Nanobody mutations against a DUF2288 domain-containing protein

The target is a DUF2288 domain-containing protein from Gammaproteobacteria.

Target sequence: MNDTAAELRARLNAETGPISWPELERHFARGVVVHVAPELDLVEVAARMVEDDRDSISAWMDAGQLGPATDAQARDWQTRRPDFWAVVAAPWVVIQEKSAG

Starting nanobody sequence: QVQLVESGGALVQPGGSLRLSCAASGFTFSSYAMRWYRQAPGKEREWVAAISRDGLLATYEDSVKGRFTISRDDARNTVYLQMNSLKPEDTAVYYCAAINVRAGTMRGADDDIDHWGQGTQVTVSS

Backbone model:
Amino acid sequence: MNDTAAELRARLNAETGPISWPELERHFARGVVVHVAPELDLVEVAARMVEDDRDSISAWMDAGQLGPATDAQARDWQTRRPDFWAVVAAPWVVIQEKSAG
Amino acid sequence: QVQLVESGGALVQPGGSLRLSCAASGFTFSSYAMRWYRQAPGKEREWVAAISRDGLLATYEDSVKGRFTISRDDARNTVYLQMNSLKPEDTAVYYCAAINVRAGTMRGADDDIDHWGQGTQVTVSS
Repeated sequence: MNDTAAELRARLNAETGPISWPELERHFARGVVVHVAPELDLVEVAARMVEDDRDSISAWMDAGQLGPATDAQARDWQTRRPDFWAVVAAPWVVIQEKSAG
Repeated sequence: QVQLVESGGALVQPGGSLRLSCAASGFTFSSYAMRWYRQAPGKEREWVAAISRDGLLATYEDSVKGRFTISRDDARNTVYLQMNSLKPEDTAVYYCAAINVRAGTMRGADDDIDHWGQGTQVTVSS
């Protein structure tokens, strides 16, 4: 791992892109989808995952702001078909719904 | 030298239980996310379970949910797969795999496994 903190965030930001539910579904089926609440910064969360910032990750999970995507969420997404931002903190596909409400 | 060594595979009856272990050496185990895969005769290797490097995120393939539990013990450099309610369909060689957590890309978002184990045979036979 050769990145500075700024270089990591720049790389993650450059690789953040849109994904639709049909494309995301195959990753959900492999158990690698992690959902991020809309109030968090997706790129910062992914960076902290790469940096192994366990305190931040644990706090976000305890607050319900971060966690593995659930079957209930997948059913909701199948119905509503929202758009997502996605970034990869391998092996995890980290997603956030675009401005939905 | 990097090694992942699985153990605990055995012949068991349907409904039985096994616990697989995967002992790691030659790398910083706590920096890696861990997974279990399996390969049945004549089939492609398939993902079974995954656990984050901090142990906070664990996920499972649909057919094993509720029956299998992945866990890790960083003090012993070991990942486990507890397999309950075994079925003949679970017969396979089980492999552990290690992935160093890193920034990736959606265009190449696949399982870039850094290290594979040699496998341990699980046979569920009536």

All structures and binding effects here are computational predictions, with no experimental measurements behind them.

Round 1 evaluates I99D in the binder's CDR3, and the predicted effect on binding is unfavorable. I99 rests against target P91, whereas the aspartate variant cannot be placed reliably on the target. A charged carboxylate is probably a poor partner for the nonpolar proline ring. The starting design remains the baseline.

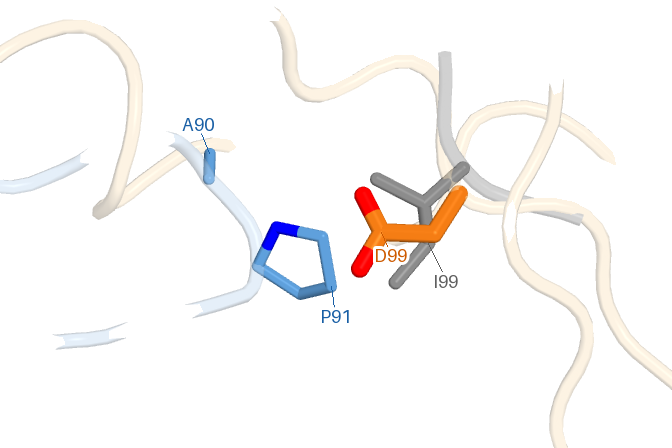
I99D overlaid on the earlier design's pose, with the old side chain in gray, the new one in orange, and target A90 and P91 in blue. These views use one predicted model apiece and draw its polar contacts as dashes; the text follows the consensus of the predictions, so the two can differ.

Round 2 tries I51F in CDR2, and the modelled grip on the target loosens. I51 only grazes target W92, and with phenylalanine the binding pose is uncertain. So marginal a contact does little to explain the loss, though the larger ring might disturb the binder's own packing.

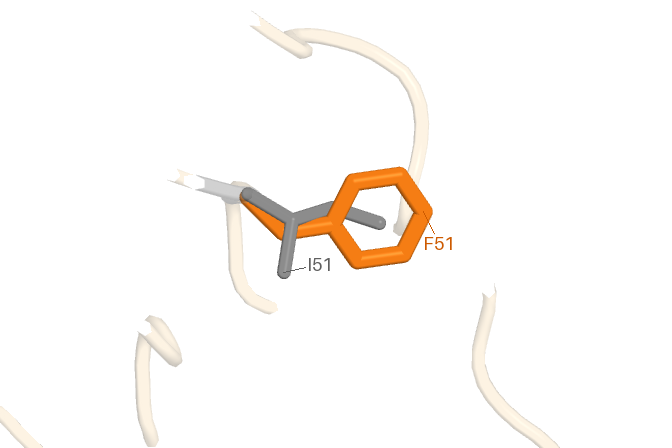
Binder mutation I51F, with no target residue near enough to be drawn.

In round 3, with R53Y in place in CDR2, predicted binding is far weaker than for the baseline. R53 hydrogen-bonds to the backbone of target M49 and V50 and lies against target D52, forming a salt bridge. The variant has no dependable pose. A rigid, bulky ring may fit badly where the flexible arginine is accommodated.

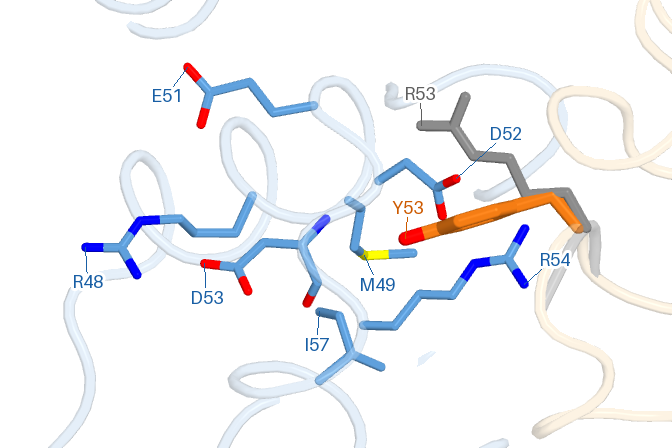
R53Y overlaid on the earlier design's pose, among target residues including M49, E51, D52 and R54.

In round 4, the CDR2 variant A50Y is predicted to be a severely compromised binder. A50 makes glancing contact with target W92, and the tyrosine version yields no trustworthy complex. There is plausibly room beside the tryptophan for a methyl group but not for another aromatic ring.

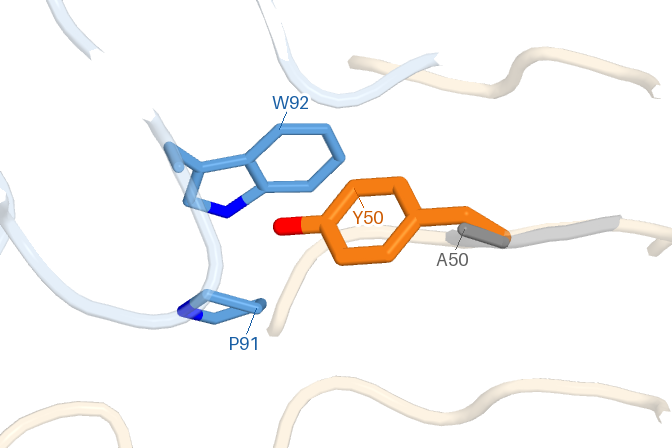
A50Y overlaid on the earlier design's pose, beside target P91 and W92.

In round 5, the binder bearing A103I in CDR3 is predicted to underperform the baseline. The alanine methyl sits against L12 on a target helix, while the isoleucine variant has no settled placement. Both side chains are nonpolar, so the added size and branching are the likely problem.

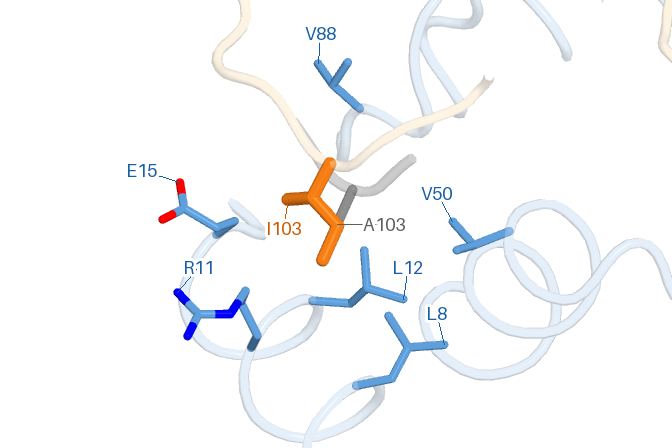
A103I with target L8, R11, L12, E15, V50 and V88.

Round 6 evaluates T59S in CDR2, and the computed call is unfavorable. T59 lies against target G31 and hydrogen-bonds to its backbone. Serine keeps a hydroxyl, yet the pose becomes unreliable. The threonine methyl may supply useful packing or hold the hydroxyl in its bonding orientation.

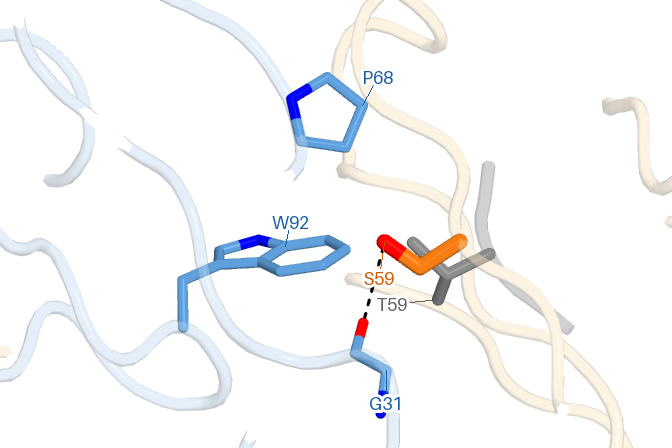
T59S with target G31, P68 and W92.

Round 7 tries T59L, and the predicted grip loosens sharply. Leucine has no hydroxyl to bond with the backbone of target G31, and no clear binding mode emerges. Taken with the serine result, this suggests that the site suits threonine's combination of a polar group and a compact, branched shape.

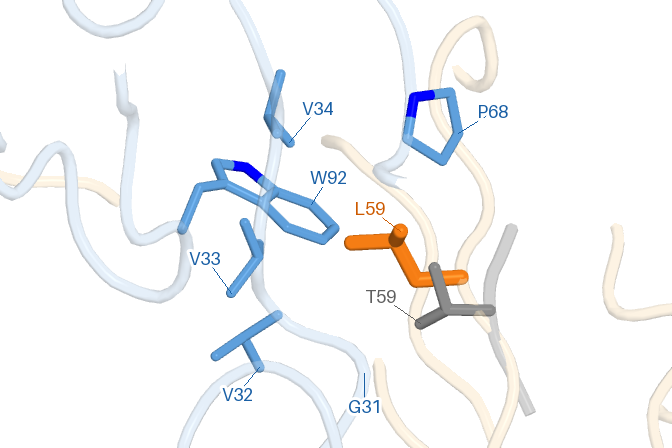
T59L near target G31 through V34, P68 and W92.

In round 8, with A103G in place, computed binding is much weaker than for the baseline, which is still the starting design. The methyl that meets target L12 is gone, and the variant's placement is uncertain. Glycine may also make CDR3 too flexible. Since isoleucine loses too, alanine appears close to the size this site accepts.

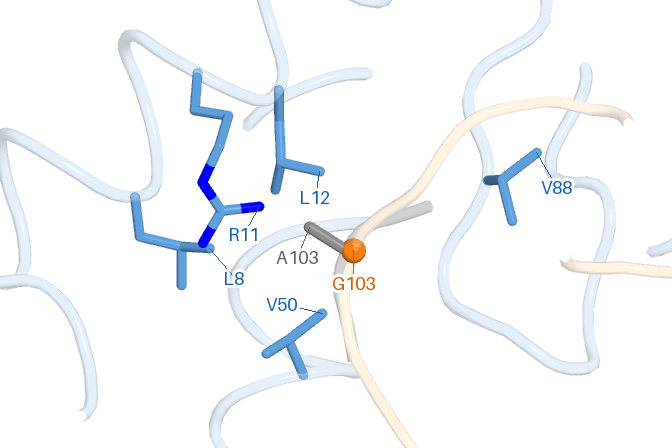
A103G with target L8, R11, L12, V50 and V88.

In round 9, the CDR1 variant R35M is predicted to be an improved binder. R35 holds a positive charge close to target R30, which is also positive. M35 is neutral and settles against target P91. The gain plausibly comes from relieving repulsion while adding a nonpolar contact, although this mutation cannot separate the two. R35M joins the baseline.

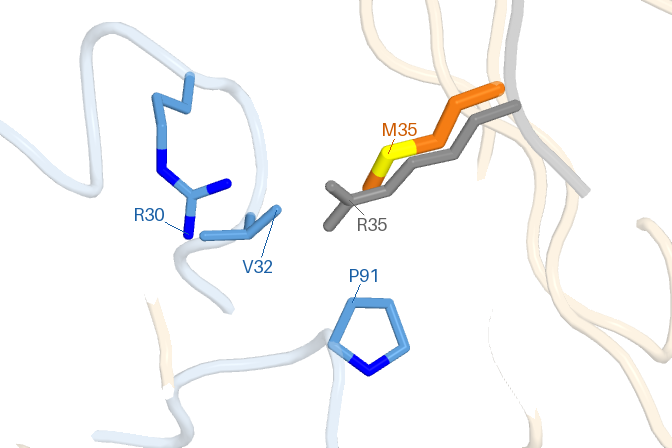
R35M with target R30, V32 and P91.

Round 10 evaluates I99D on the R35M baseline, and the predicted call is unfavorable. Like isoleucine, D99 lies against target P91. Elsewhere, binder R102 gains contact with target A90, but binder M35 loses its contact with P91. Reaching the proline is apparently not enough: a charge here may be costly to strip of water and may unsettle the neighboring methionine.

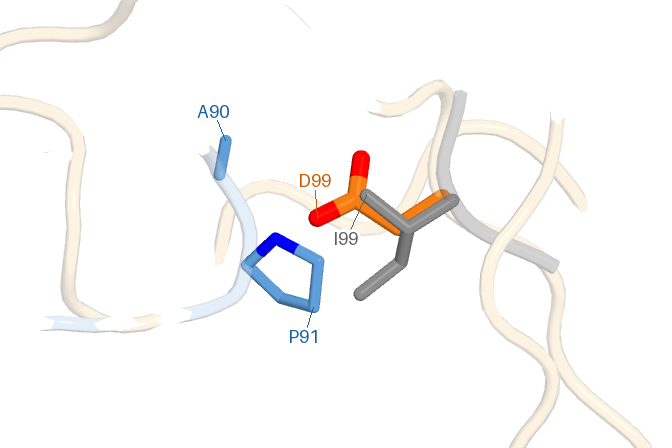
I99D beside target A90 and P91.

Round 11 tries I99Y, and the modelled grip loosens greatly. Y99 keeps the contact with target P91 and extends it to target A90, so the contacts alone do not explain the loss. The ring may crowd this target loop. Of the residues tried at binder position 99, the aliphatic isoleucine fares best.

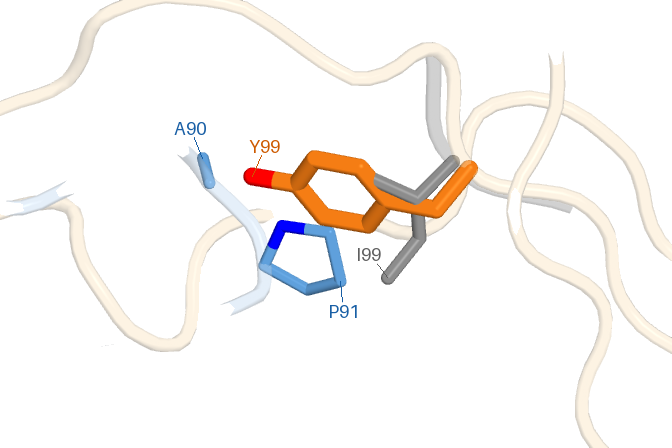
I99Y beside target A90 and P91.

In round 12, with R102L in place in CDR3, binding is expected to be far weaker than for the baseline. R102 forms a backbone-to-backbone hydrogen bond with target A90, and the leucine variant cannot be positioned with confidence. Leucine could in principle make the same bond, so that contact does not account for the result. Arginine's charge or flexibility may help the loop adopt its bound shape.

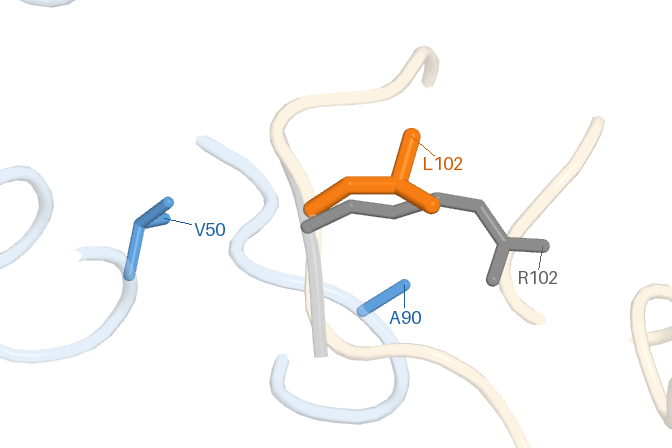
R102L with target V50 and A90.

In round 13, A103G on the R35M baseline behaves in the prediction as a badly compromised binder. Where alanine sits firmly against target L12, glycine only brushes target L12, E15, V50 and V88. This agrees with round 8 and supports the idea that the methyl fills a small hollow among these residues.

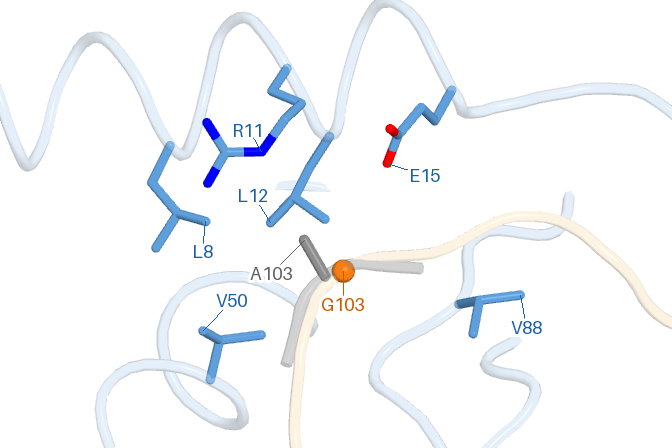
A103G among target L8, R11, L12, E15, V50 and V88.

In round 14, the binder bearing R102Y is predicted to underperform the baseline by a wide margin. No reliable pose remains in which to check the backbone bond to target A90. Aliphatic and aromatic replacements both lose heavily, which suggests that the arginine side chain matters in a way its contacts do not reveal.

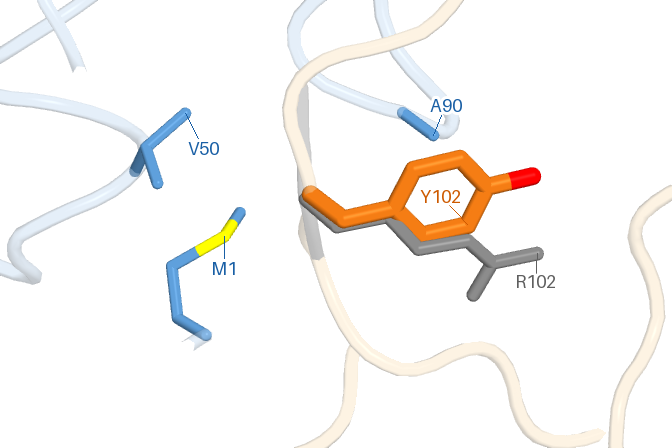
R102Y with target M1, V50 and A90.

Round 15 evaluates G104Y in CDR3, and the computed call is strongly unfavorable. The G104 backbone hydrogen-bonds to the backbone of target V88, while the variant has no well-defined placement. Glycine probably lets the chains approach closely, and tyrosine could obstruct that approach or disfavor the required backbone angles.

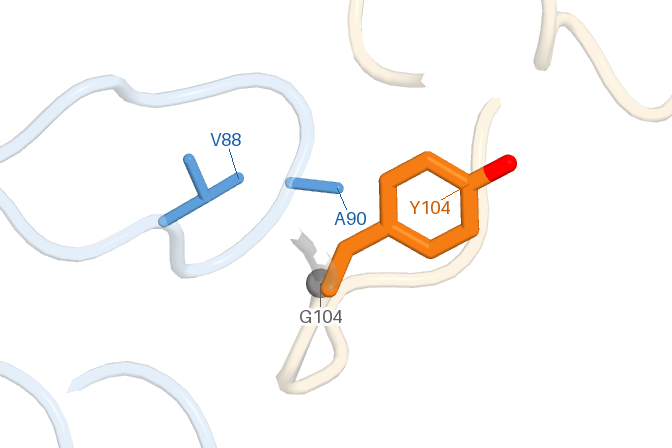
G104Y with target V88 and A90.

Round 16 tries R53N in CDR2, and the predicted grip tightens. The arginine's salt bridge with target D52 and its hydrogen bonds to target M49 and V50 disappear, leaving N53 in only faint contact with M49 and D52. These changes do not explain the gain. A small polar residue may simply fit with less strain than either arginine or the tyrosine of round 3. The baseline now carries R35M and R53N.

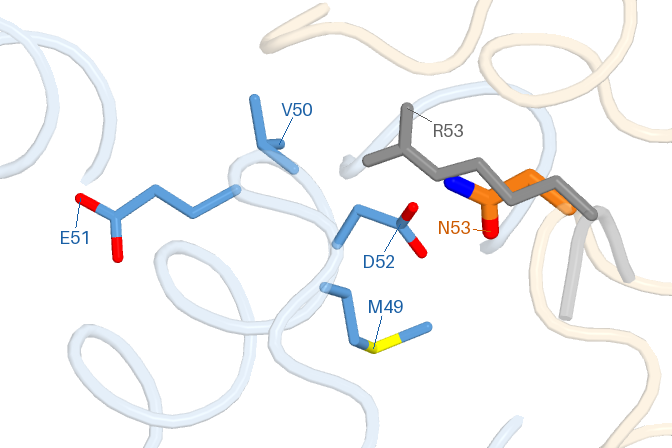
R53N with target M49, V50, E51 and D52.

In round 17, with N100L in place in CDR3, modelled binding is stronger than for the baseline. Both asparagine and leucine merely skim target A90. Elsewhere, binder L57 picks up packing against target W92, a contact also seen in the starting design. The benefit may be indirect, perhaps through the shape of CDR3 or the seating of the binder. N100L is carried forward with R35M and R53N.

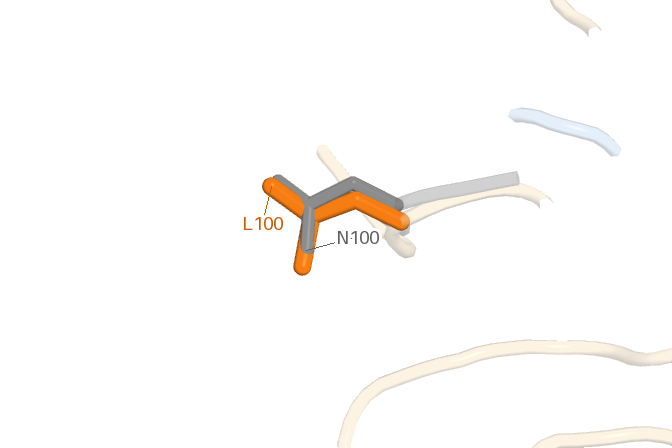
Binder mutation N100L, with no target residue within drawing range.

In round 18, the reversion M35R is predicted to give a heavily compromised binder. The methionine's contact with target P91 is lost, and a positive charge again sits near target R30. Binder L56 gains contact with target R54, which does not make up the difference. The result mirrors round 9 and shows that the preference for methionine persists alongside R53N and N100L.

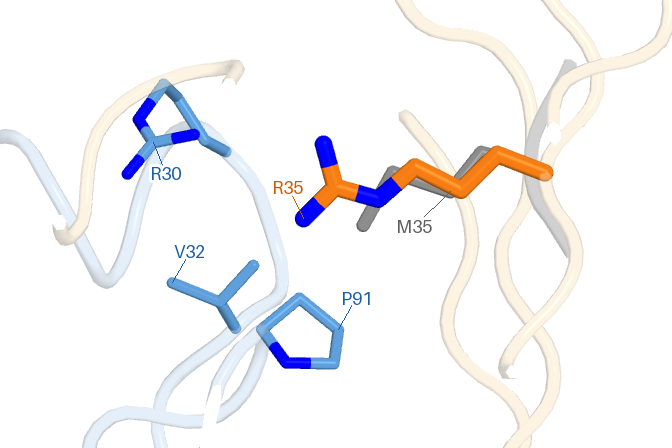
M35R with target R30, V32 and P91.

In round 19, the binder bearing M35W falls far short of the baseline in predicted binding. W35 keeps the contact with target P91 and also reaches target V32, so lost contact is not the explanation. Tryptophan is neutral too, which suggests that avoiding repulsion is only part of the requirement. Methionine's slim, flexible chain probably fits where a broad indole crowds the site, and M35 stays.

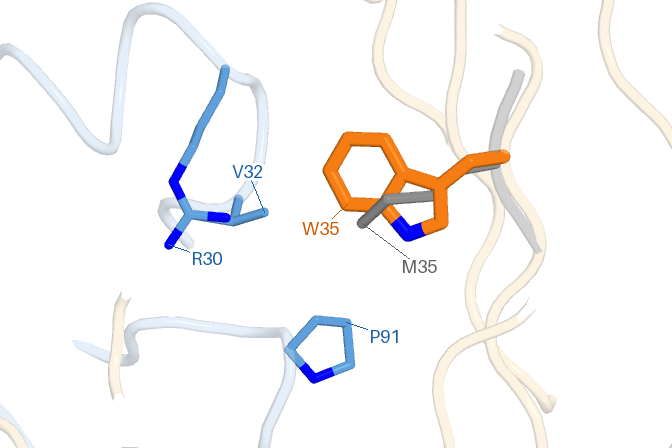
M35W with target R30, V32 and P91.

The best design overall is the one from round 17, carrying R35M, R53N and N100L. It is predicted to bind far better than the starting design, and its interface is modelled with confidence.

Final sequence: QVQLVESGGALVQPGGSLRLSCAASGFTFSSYAMMWYRQAPGKEREWVAAISNDGLLATYEDSVKGRFTISRDDARNTVYLQMNSLKPEDTAVYYCAAILVRAGTMRGADDDIDHWGQGTQVTVSS

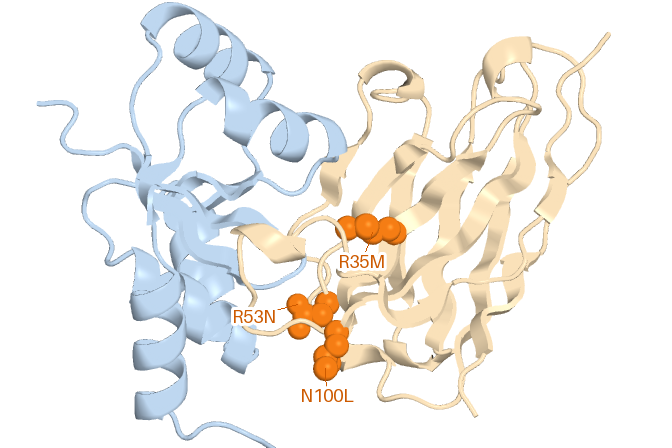
The whole final complex, with the target in pale blue, the binder in pale orange, and the side chains from R35M, R53N and N100L as orange spheres.

Against this target, the predictions favor modestly sized nonpolar side chains around target P91, supplied by binder A33, M35 and I99. The charged and aromatic residues tried at positions 35 and 99 all fare worse, even when they touch more of the target. Leucine is preferred to asparagine at binder position 100, despite little direct contact.

Further along CDR3, the predictions favor a close backbone approach, with binder R102 and G104 bonded to target A90 and V88. That means keeping arginine at 102, glycine at 104 and, between them, an alanine against target L12. In the final model, binder T105 also meets target E15, binder M106 covers target V88 and V93, and binder D110 forms salt bridges with target R26 and R30, though these binder positions are untested.

In CDR2, compact polar residues are favored at 53 and 59: in the final model, N53 hydrogen-bonds to target D52 and T59 to the backbone of target G31. The untested binder residues L56 and L57 provide nonpolar contact, the first with target I57, S58 and M61 and the second with target M61, G67, P68 and W92. Overall, the predictions favor close fit over added bulk. They argue against a positive charge at binder position 35 beside target R30, against trimming binder T59 or A103, and against the aromatic replacements tried at binder positions 35, 50, 51, 53, 99, 102 and 104.